User: The target is an HNH nuclease domain-containing protein from Enterobacterales, possibly just one domain of it.

Target sequence: MANFGESYEVSNLGRIRSVDRYTTGNVKKMKIKGKLLKPRVRRDGYLTVNFSFNSHGSQFAVHRLIAMAFIRNAADLPCVNHKNGIKTDNRVVNLEWVTPKDNIRHAISIGLMRVSRGADNTQFKGVIRATDKKTRTTMEFKGKKSLIEFGFDHSAVYACVSGKIKSHRGFTFHRINTAEVMAC

Starting minibinder sequence: MEGFKFLMELTLEEAAEFLDNFEGEIFVRRVKTKKGYKLIFHLTTEDGKEAYIGITKDNKVIFWRKRLQ

Modelled complex:
């Protein structure tokens, strides 16, 4: 799957391009310049691309292509998860191999974090808000475990919160109190 | 034609560390038919500087770029 011959290359930022090549056959030999592919958004929200191979077009999920190229899968896990829950964010740092149950559990955890702050918790103690510097998307984390599972270095996150460093892995971080959470 | 090129050999460990810490975009391409290389990385920084890392079939690692001026 990750090996589609010498016709395409993939990036750590989630981009795919065709390579520079030459025409074949009876025509005059001419250089064809490689181009970035424009992915399509599938009904389930994932980005896909079509490759041509031996006169057959095949559709591929971008997140899987990126993960196959950059992320070792020694355990041969079947699924690729988006750590921040954004299905169009195919940067390598945002991807991980998982089982289907772990993928679903992670998605519920992201959604339930917003719901459970009012439903099951008799005492709310505070949350760290991460803001993606490029998209301005925010997400909330309660506790060290959720930060680590998402792919952040816990020590770096708290250094951001304390002001020792400005950002970590493309995000800024600050602690929000109960009132701030309720006002969202 | 071609300008000056900077070229050096890396160990696999040095290359892995460089790629792990590289700030920029890394494209990777598999090369099946060319002699010498099996994998080529194209590295670009946000300000447009470019470099390449090629890995040969015998795991020799070559870094190259055009001379910086």
């Amino acid at each position: 799957m990750a090996n589609f011959g010498e016709s395409y290359e993939v990036s750590n930022l989630g981009r795919i391009r065709s390579v520079d090549r030459y025409t074949t056959g009876n025509v005059k030999k001419m250089k064809i310049k490689g181009k970035l592919l424009k992915p399509r958004v599938r009904r389930d929200g994932y980005l896909t691309v079509n490759f041509s191979f031996n006169s057959h077009g095949s559709q591929f999920a971008v997140h899987r292509l990126i993960a196959m190229a950059f992320i070792r899968n020694a355990a041969d896990l079947p699924c690729v998860n988006h750590k921040n829950g954004i299905k169009t964010d195919n940067r390598v740092v945002n991807l991980e191999w998982v089982t289907p149950k772990d993928n679903i559990r992670h998605a519920i955890s992201i959604g339930l974090m917003r719901v459970s702050r009012g439903a099951d918790n008799t005492q709310f103690k505070g949350v760290i808000r991460a803001t993606d510097k490029k998209t301005r998307t925010t997400m909330e984390f309660k506790g060290k475990k959720s930060l680590i599972e998402f792919g952040f270095d816990h020590s770096a996150v708290y250094a951001c919160v304390s002001g020792k460093i400005k950002s970590h892995r493309g995000f800024t971080f600050h602690r929000i109190n109960t009132a701030e959470v309720m006002a969202c | 034609m071609e300008g000056f090129k900077f070229l050096m050999e890396l160990t696999l460990e040095e290359a892995a560390e460089f790629l792990d810490n590289f700030e920029g975009e890394i494209f990777v391409r598999r090369v099946k038919t060319k002699k010498g290389y099996k994998l080529i990385f194209h590295l670009t920084t946000e300000d447009g500087k470019e470099a390449y890392i090629g890995i040969t079939k015998d795991n020799k690692v070559i870094f190259w770029r055009k001379r910086l001026q």

Model: Every structure and binding outcome here comes from computation rather than experiment.

User: The starting design is the first template. Its Ala51, in the fourth strand, has no lasting contact with the target. Is binding preserved in the Ala51→Ser variant?

Model: Preserved and improved, the predictions say, so this becomes the template. Ser51 makes no lasting contact either. The binder shifts on the target, but the contacts don't explain the gain.

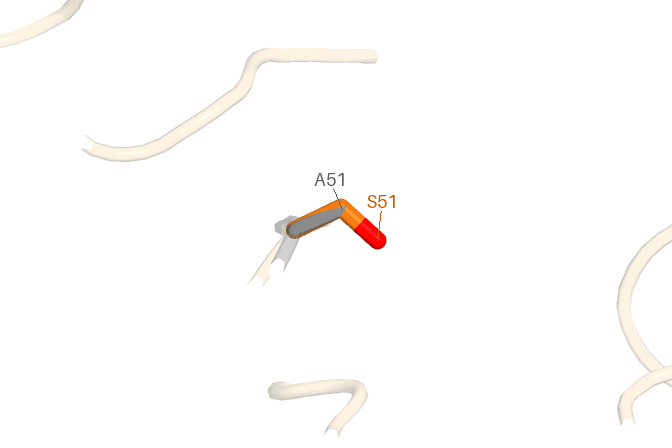
Ala51→Ser, with the old binder laid onto the new pose and no target residue near enough to draw; close-ups show old side chains gray, new ones orange and target residues blue. In every panel, a dashed line is a polar contact in that particular model; the discussion ignores those that don't recur across predictions.

User: In the binder's second strand, Phe27 lies against the target's Glu9, Val10, Ser11, Arg15 and Arg17, while Val31 has no regular partner. Do Phe27→Ile and Val31→Ala together weaken or strengthen binding?

Model: They greatly weaken predicted binding, and the template stays. The variant can't be placed reliably on the target. Losing the broad aromatic ring is the likelier cause, though the replacements aren't separated.

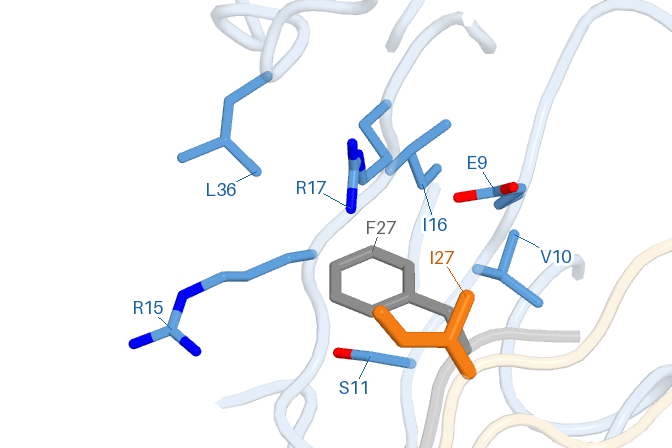
Phe27→Ile, with target residues including Glu9, Val10, Ser11, Arg15 and Arg17.

User: Binder Arg30, in the second strand, grazes the target's Ala2, Gly5, Glu6 and Cys184. Leu7 and Phe41, in the first and third strands, make no consistent contact. Gain, loss or no change from Leu7→Val, Arg30→Glu and Phe41→Tyr?

Model: A predicted gain, and all three enter the template. The binder repositions and Glu30 rests against the target's Met1, while Val7 and Tyr41 stay out of the interface. No single replacement can take the credit.

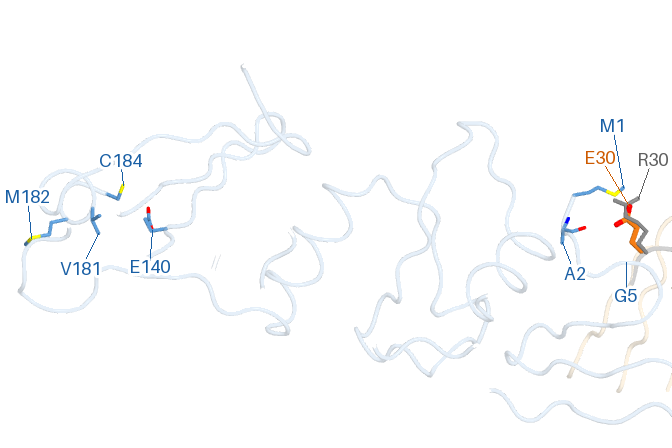
Arg30→Glu, with target residues including Met1, Ala2, Gly5 and Cys184.

User: In the second strand, binder Glu25 hydrogen-bonds to the target's Ser11, nestles against Ser11 and Leu13, and forms a salt bridge with Arg15. Binder Arg29 lies against the target's Glu9 and Val19, pairing its charge with Glu9. True or false: a variant with Glu25→Val and Arg29→Lys would outperform the template.

Model: False, it is predicted to underperform badly and is dropped. No dependable binding arrangement emerges. Lysine keeps the positive charge, whereas valine can make neither of glutamate's polar interactions, so I suspect position 25 without clearing position 29.

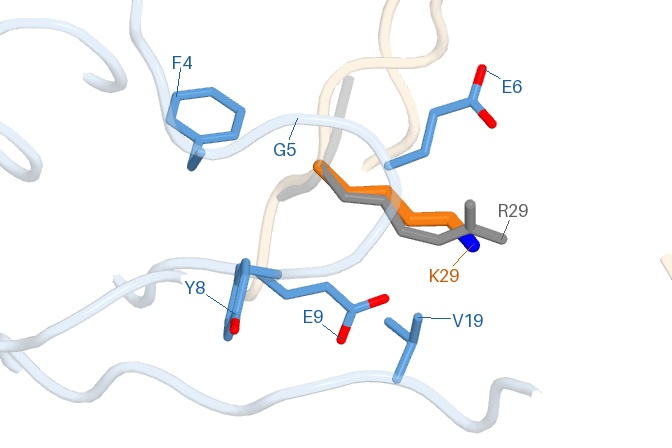
Arg29→Lys, with target residues including Glu6, Tyr8, Glu9 and Val19.

User: Binder Thr45 in the third strand, Lys60 in the fifth and Arg67 in a loop have no stable target contacts. Is binding preserved with Thr45→Ser, Lys60→Arg and Arg67→Lys?

Model: Yes, predicted binding is essentially preserved, and the template is unchanged. The new residues also stay clear of the target, as might be expected of conservative replacements outside the interface. The binder moves and its Glu30 leaves the target's Met1, suggesting that contact matters little.

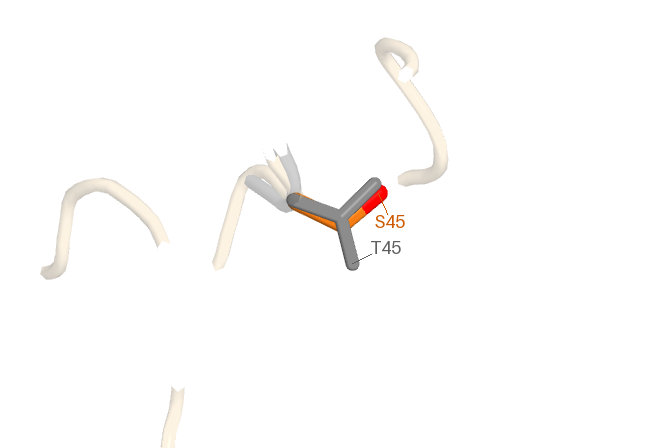
Thr45→Ser, with no target residue near enough to draw.

User: Back to binder Glu25, which engages the target's Ser11, Leu13 and Arg15. Does Glu25→Lys alone weaken or strengthen binding?

Model: It sharply weakens predicted binding, so Glu25 stays. The variant has no trustworthy modelled placement. Lysine would put a positive charge beside the target's Arg15 and cannot accept a hydrogen bond from Ser11. Together with the valine variant, this suggests that the carboxylate helps anchor the binder.

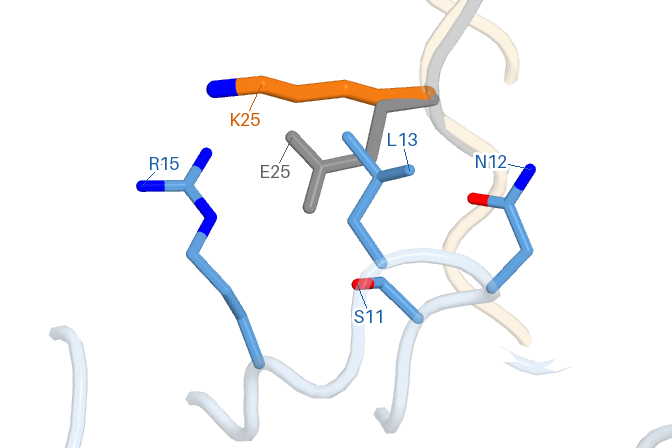
Glu25→Lys, laid onto the earlier design's pose, with the target's Ser11, Asn12, Leu13 and Arg15.

User: Binder Lys32, in a loop, leans on the target's Glu6 and makes a backbone hydrogen bond to it. Gly54, in the fourth strand, has no lasting contact. Gain, loss or no change from Lys32→Glu and Gly54→Ile?

Model: A predicted loss, so neither is kept. Glu32 retains the backbone bond but brings a negative charge close to the target's Glu6. The binder shifts, and its His42 loses a hydrogen bond to the target's Arg17. Repulsion is a plausible cause, though Ile54, which doesn't engage the target, could also crowd the binder's own fold.

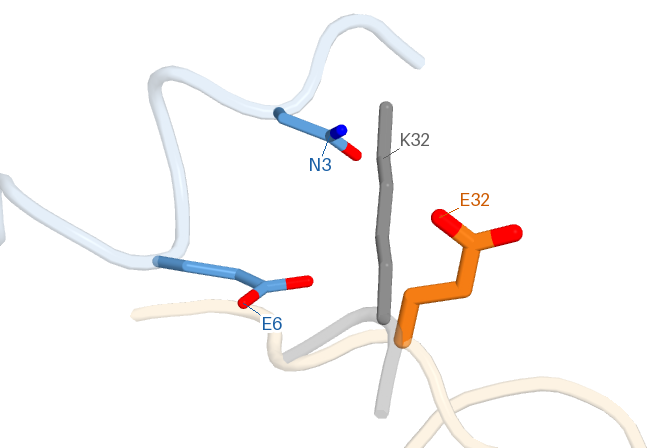
Lys32→Glu, with the target's Asn3 and Glu6.

User: Binder Val31, in the second strand, now just brushes the target's Glu6. True or false: the Val31→Lys variant would outperform the template.

Model: False, the two are predicted to roughly tie, and Val31 stays. Lys31 also only brushes Glu6, and binder Glu30 parts from the target's Met1. A nearby opposite charge apparently adds little when no salt bridge forms.

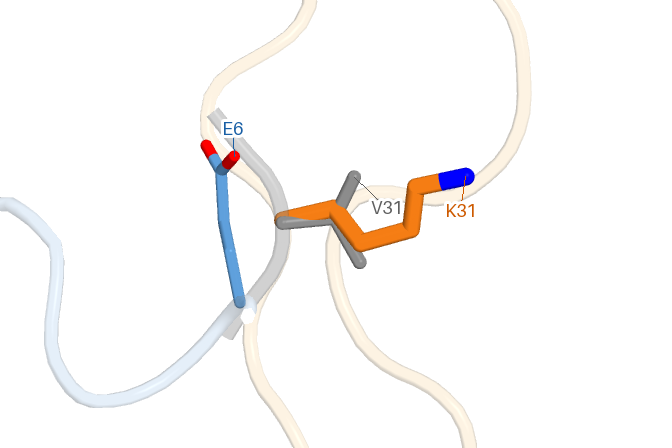
Val31→Lys, with the target's Glu6.

User: Binder Ala16, in the first helix, makes no regular target contact, and Glu30 rests on the target's Met1. Is binding preserved with Ala16→Asp and Glu30→Arg?

Model: It is predicted to be preserved and improved, making this the new template. The binder resettles, with the restored Arg30 skimming the target's Gly5 and Glu6 and Asp16 finding no lasting partner. Arginine may suit the acidic neighborhood, but such faint contacts don't account for the gain or show which replacement provides it.

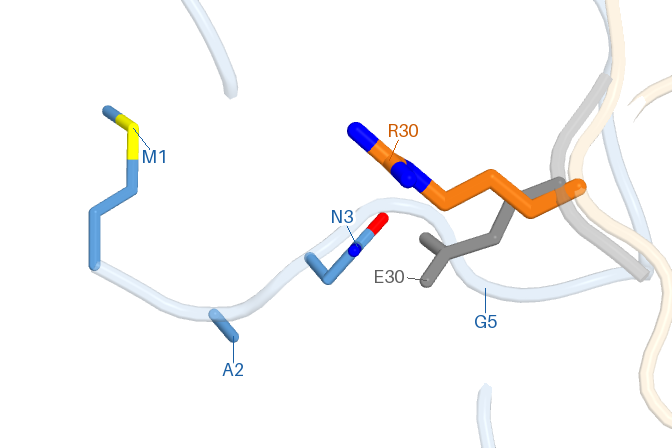
Glu30→Arg, with the target's Met1, Ala2, Asn3 and Gly5.

User: In the second strand, binder Ile26 hydrogen-bonds through its backbone to the target's Asn12 and fits against Asn12 and Phe70. Phe27 covers the target's Glu9 to Ser11, Arg15 and Arg17, and Arg29 lies along Glu9. Do Ile26→Leu, Phe27→Trp and Arg29→Tyr weaken or strengthen binding?

Model: They weaken it greatly in the prediction, and none is kept. Leu26 holds the backbone bonds but no longer fits against Asn12 or Phe70. Trp27 additionally reaches the target's Ile16, and Tyr29 spreads over Gly5, Glu6 and Glu9. As the binder shifts, its Leu12 meets the target's Arg72, but its hydrogen bonds from Lys32 to Glu6 and His42 to Arg17 disappear. The bulkier rings may displace the binder, though the blame can't be divided here.

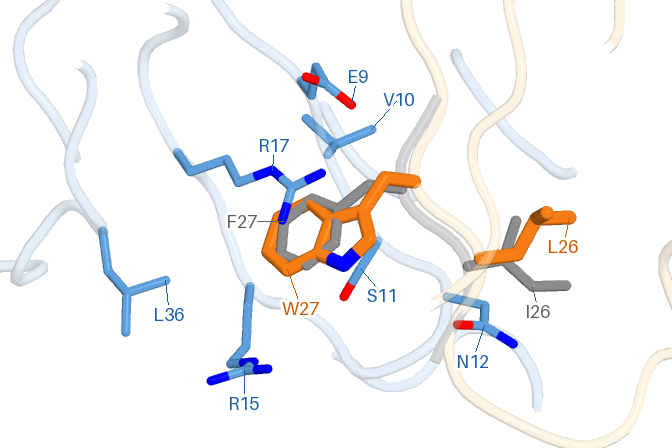
Phe27→Trp and Ile26→Leu, with target residues including Glu9, Val10, Ser11, Asn12, Arg15 and Arg17.

User: The template's Arg29 lies along the target's Glu9. Gain, loss or no change from Arg29→Tyr alone?

Model: A large predicted loss, so Arg29 stays. Tyr29 touches the target's Glu9 and Val19, but binder Lys32 again loses its backbone bond to Glu6. A neutral ring is probably a poor substitute for a flexible, positive side chain beside Glu9. Since this replacement is so costly alone, the previous variant says little about Leu26 or Trp27.

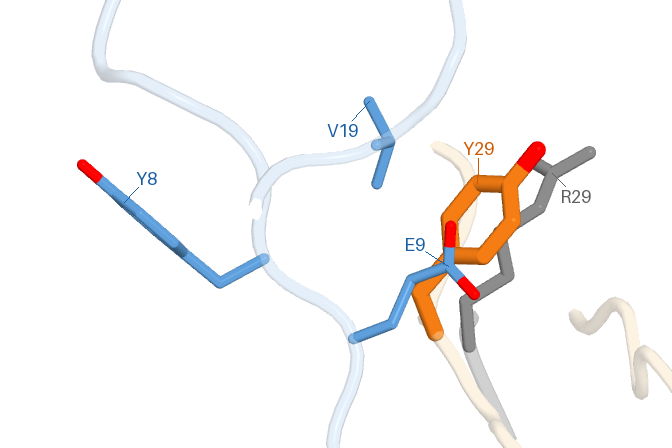
Arg29→Tyr, with the target's Tyr8, Glu9 and Val19.

User: Binder Lys5, in the first strand, has no stable contact with the target. True or false: the Lys5→Glu variant would outperform the template.

Model: False, the predictions put them about level, and Lys5 stays. Glu5 doesn't engage the target either, which probably explains why this charge reversal is tolerated.

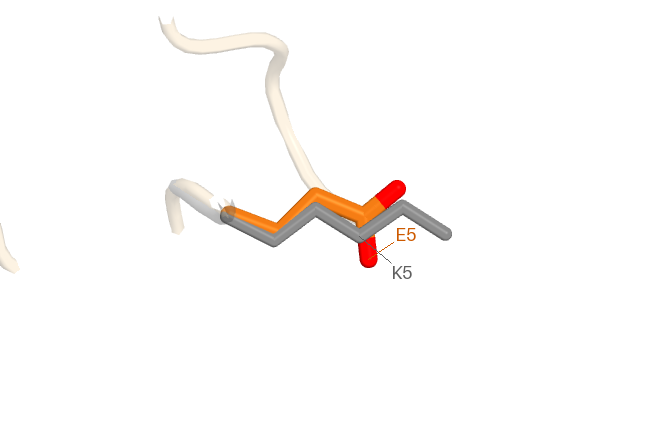
Lys5→Glu, with the old binder laid onto the new pose and no target residue near enough to draw.

User: Binder Val7 sits outside the interface, and Phe27 spans the target's Glu9 to Ser11, Arg15 and Arg17. Is binding preserved with Val7→Phe and Phe27→Ala?

Model: No, predicted binding is reduced, and the template stands. Phe7 makes no lasting contact, and Ala27 reaches only the target's Glu9 and Ser11. Binder His42 switches its hydrogen bond from the target's Arg17 to Glu9. Lost ring coverage is the likely cost. Yet the earlier isoleucine variant suffers a steeper drop, so size alone isn't the explanation; shape or the accompanying replacements may matter.

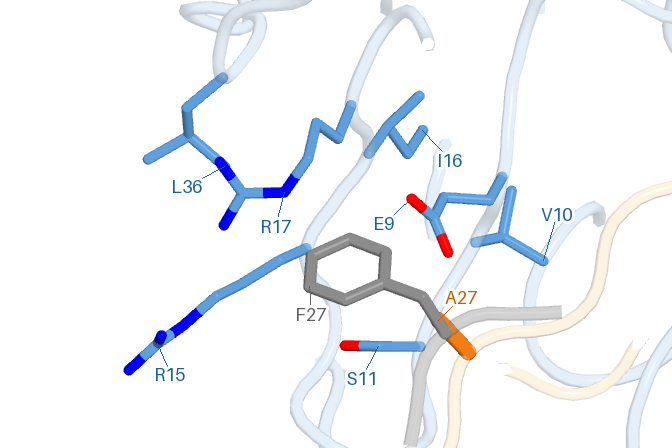
Phe27→Ala, with target residues including Glu9, Val10, Ser11, Arg15 and Arg17.

User: Binder Asp16 and Asp20, both in the first helix, have no regular target partners. Do Asp16→Glu and Asp20→Asn weaken or strengthen binding?

Model: Neither; predicted binding is steady, and the template is retained. The longer Glu16 forms a salt bridge with the target's Arg72, while Asn20 stays out of contact. A bridge at the rim may bring little benefit because water competes for both charges.

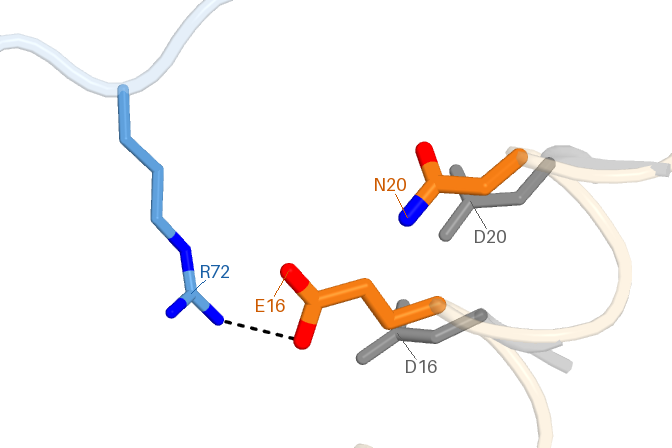
Asp16→Glu and Asp20→Asn, with the target's Arg72.

User: Binder Glu2, in a loop, makes no consistent contact, and Arg29 lies along the target's Glu9. Gain, loss or no change from Glu2→Asp and Arg29→Glu?

Model: A large computed loss, so both are discarded. Asp2 remains outside the interface. Glu29 touches and hydrogen-bonds to the target's Ser7, but also sits against the like-charged Glu9. The binder shifts, and its Lys32 loses the backbone bond to Glu6. As with tyrosine, removing the positive charge probably hurts, here with repulsion added.

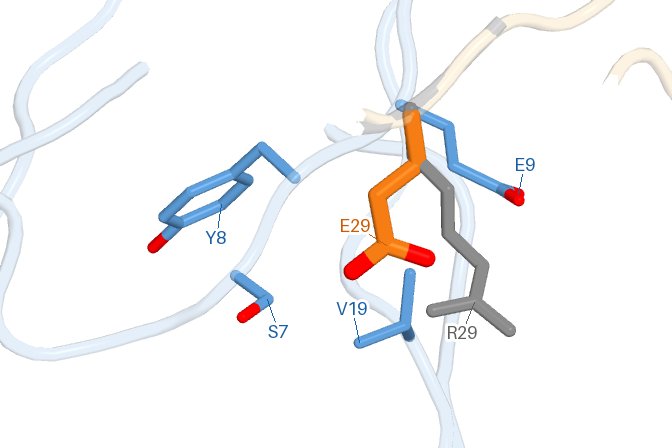
Arg29→Glu, with the old binder laid onto the new pose, and the target's Ser7, Tyr8, Glu9 and Val19.

User: Binder Glu25 engages the target's Ser11, Leu13 and Arg15, and Phe27 covers the adjoining patch from Glu9 to Ser11, with Arg15 and Arg17. True or false: a variant with Glu25→Gly and Phe27→Thr would outperform the template.

Model: False, it is expected to fall far short and is dropped. The modelling finds no convincing way to seat it. Removing both the carboxylate and the ring probably leaves too little to hold the strand in place, though their shares are unknown.

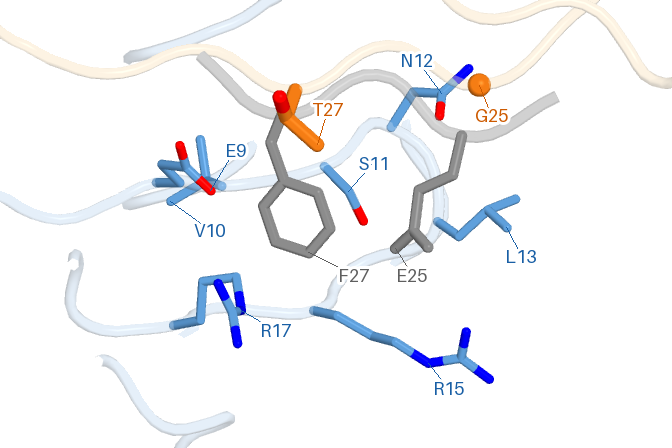
Phe27→Thr and Glu25→Gly, with target residues including Glu9, Ser11, Leu13, Arg15 and Arg17.

User: Which design is best overall?

Model: The template established by Ala16→Asp and Glu30→Arg, which is predicted to bind far better than the start and has a confidently modelled interface. With Arg30 restored, it differs from the start by Leu7→Val, Ala16→Asp, Phe41→Tyr and Ala51→Ser. None of these makes a lasting target contact, so they may act through the binder's shape or positioning.

Final sequence: MEGFKFVMELTLEEADEFLDNFEGEIFVRRVKTKKGYKLIYHLTTEDGKESYIGITKDNKVIFWRKRLQ

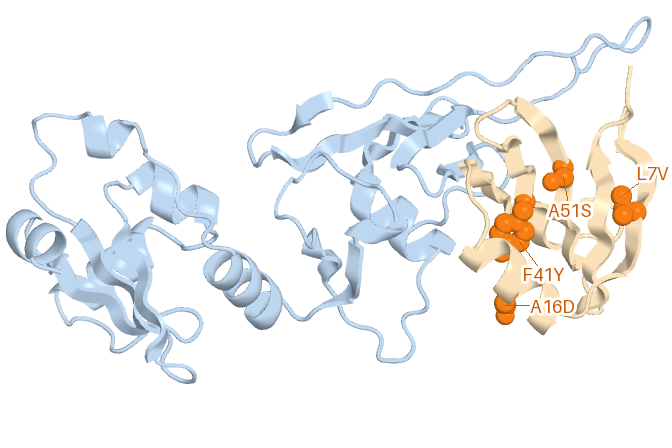
The whole final complex, with the target pale blue, the binder pale orange and side chains that differ from the start as orange spheres.

User: What does this target want from a binder?

Model: The predictions favor a binder strand paired with the target's strand. Binder Gly24 and Ile26 make backbone hydrogen bonds to the target's Asn12, and Val28 to Val10, with the hydrophobic Ile26 and Val28 against the target's Phe70.

Along that strand, they favor an acid at 25 for the target's Ser11 and Arg15, phenylalanine at 27 across Glu9 to Ser11 and both arginines, and arginine at 29 beside Glu9. The best design also keeps hydrogen bonds from its Lys32 backbone to the target's Glu6 and from its His42 to Arg17.

They disfavor like charges facing the target's Arg15, Glu9 and probably Glu6, tyrosine at binder position 29, and apparently smaller side chains at 27. Positions outside the interface are often more forgiving, and an added contact does not by itself improve predicted binding.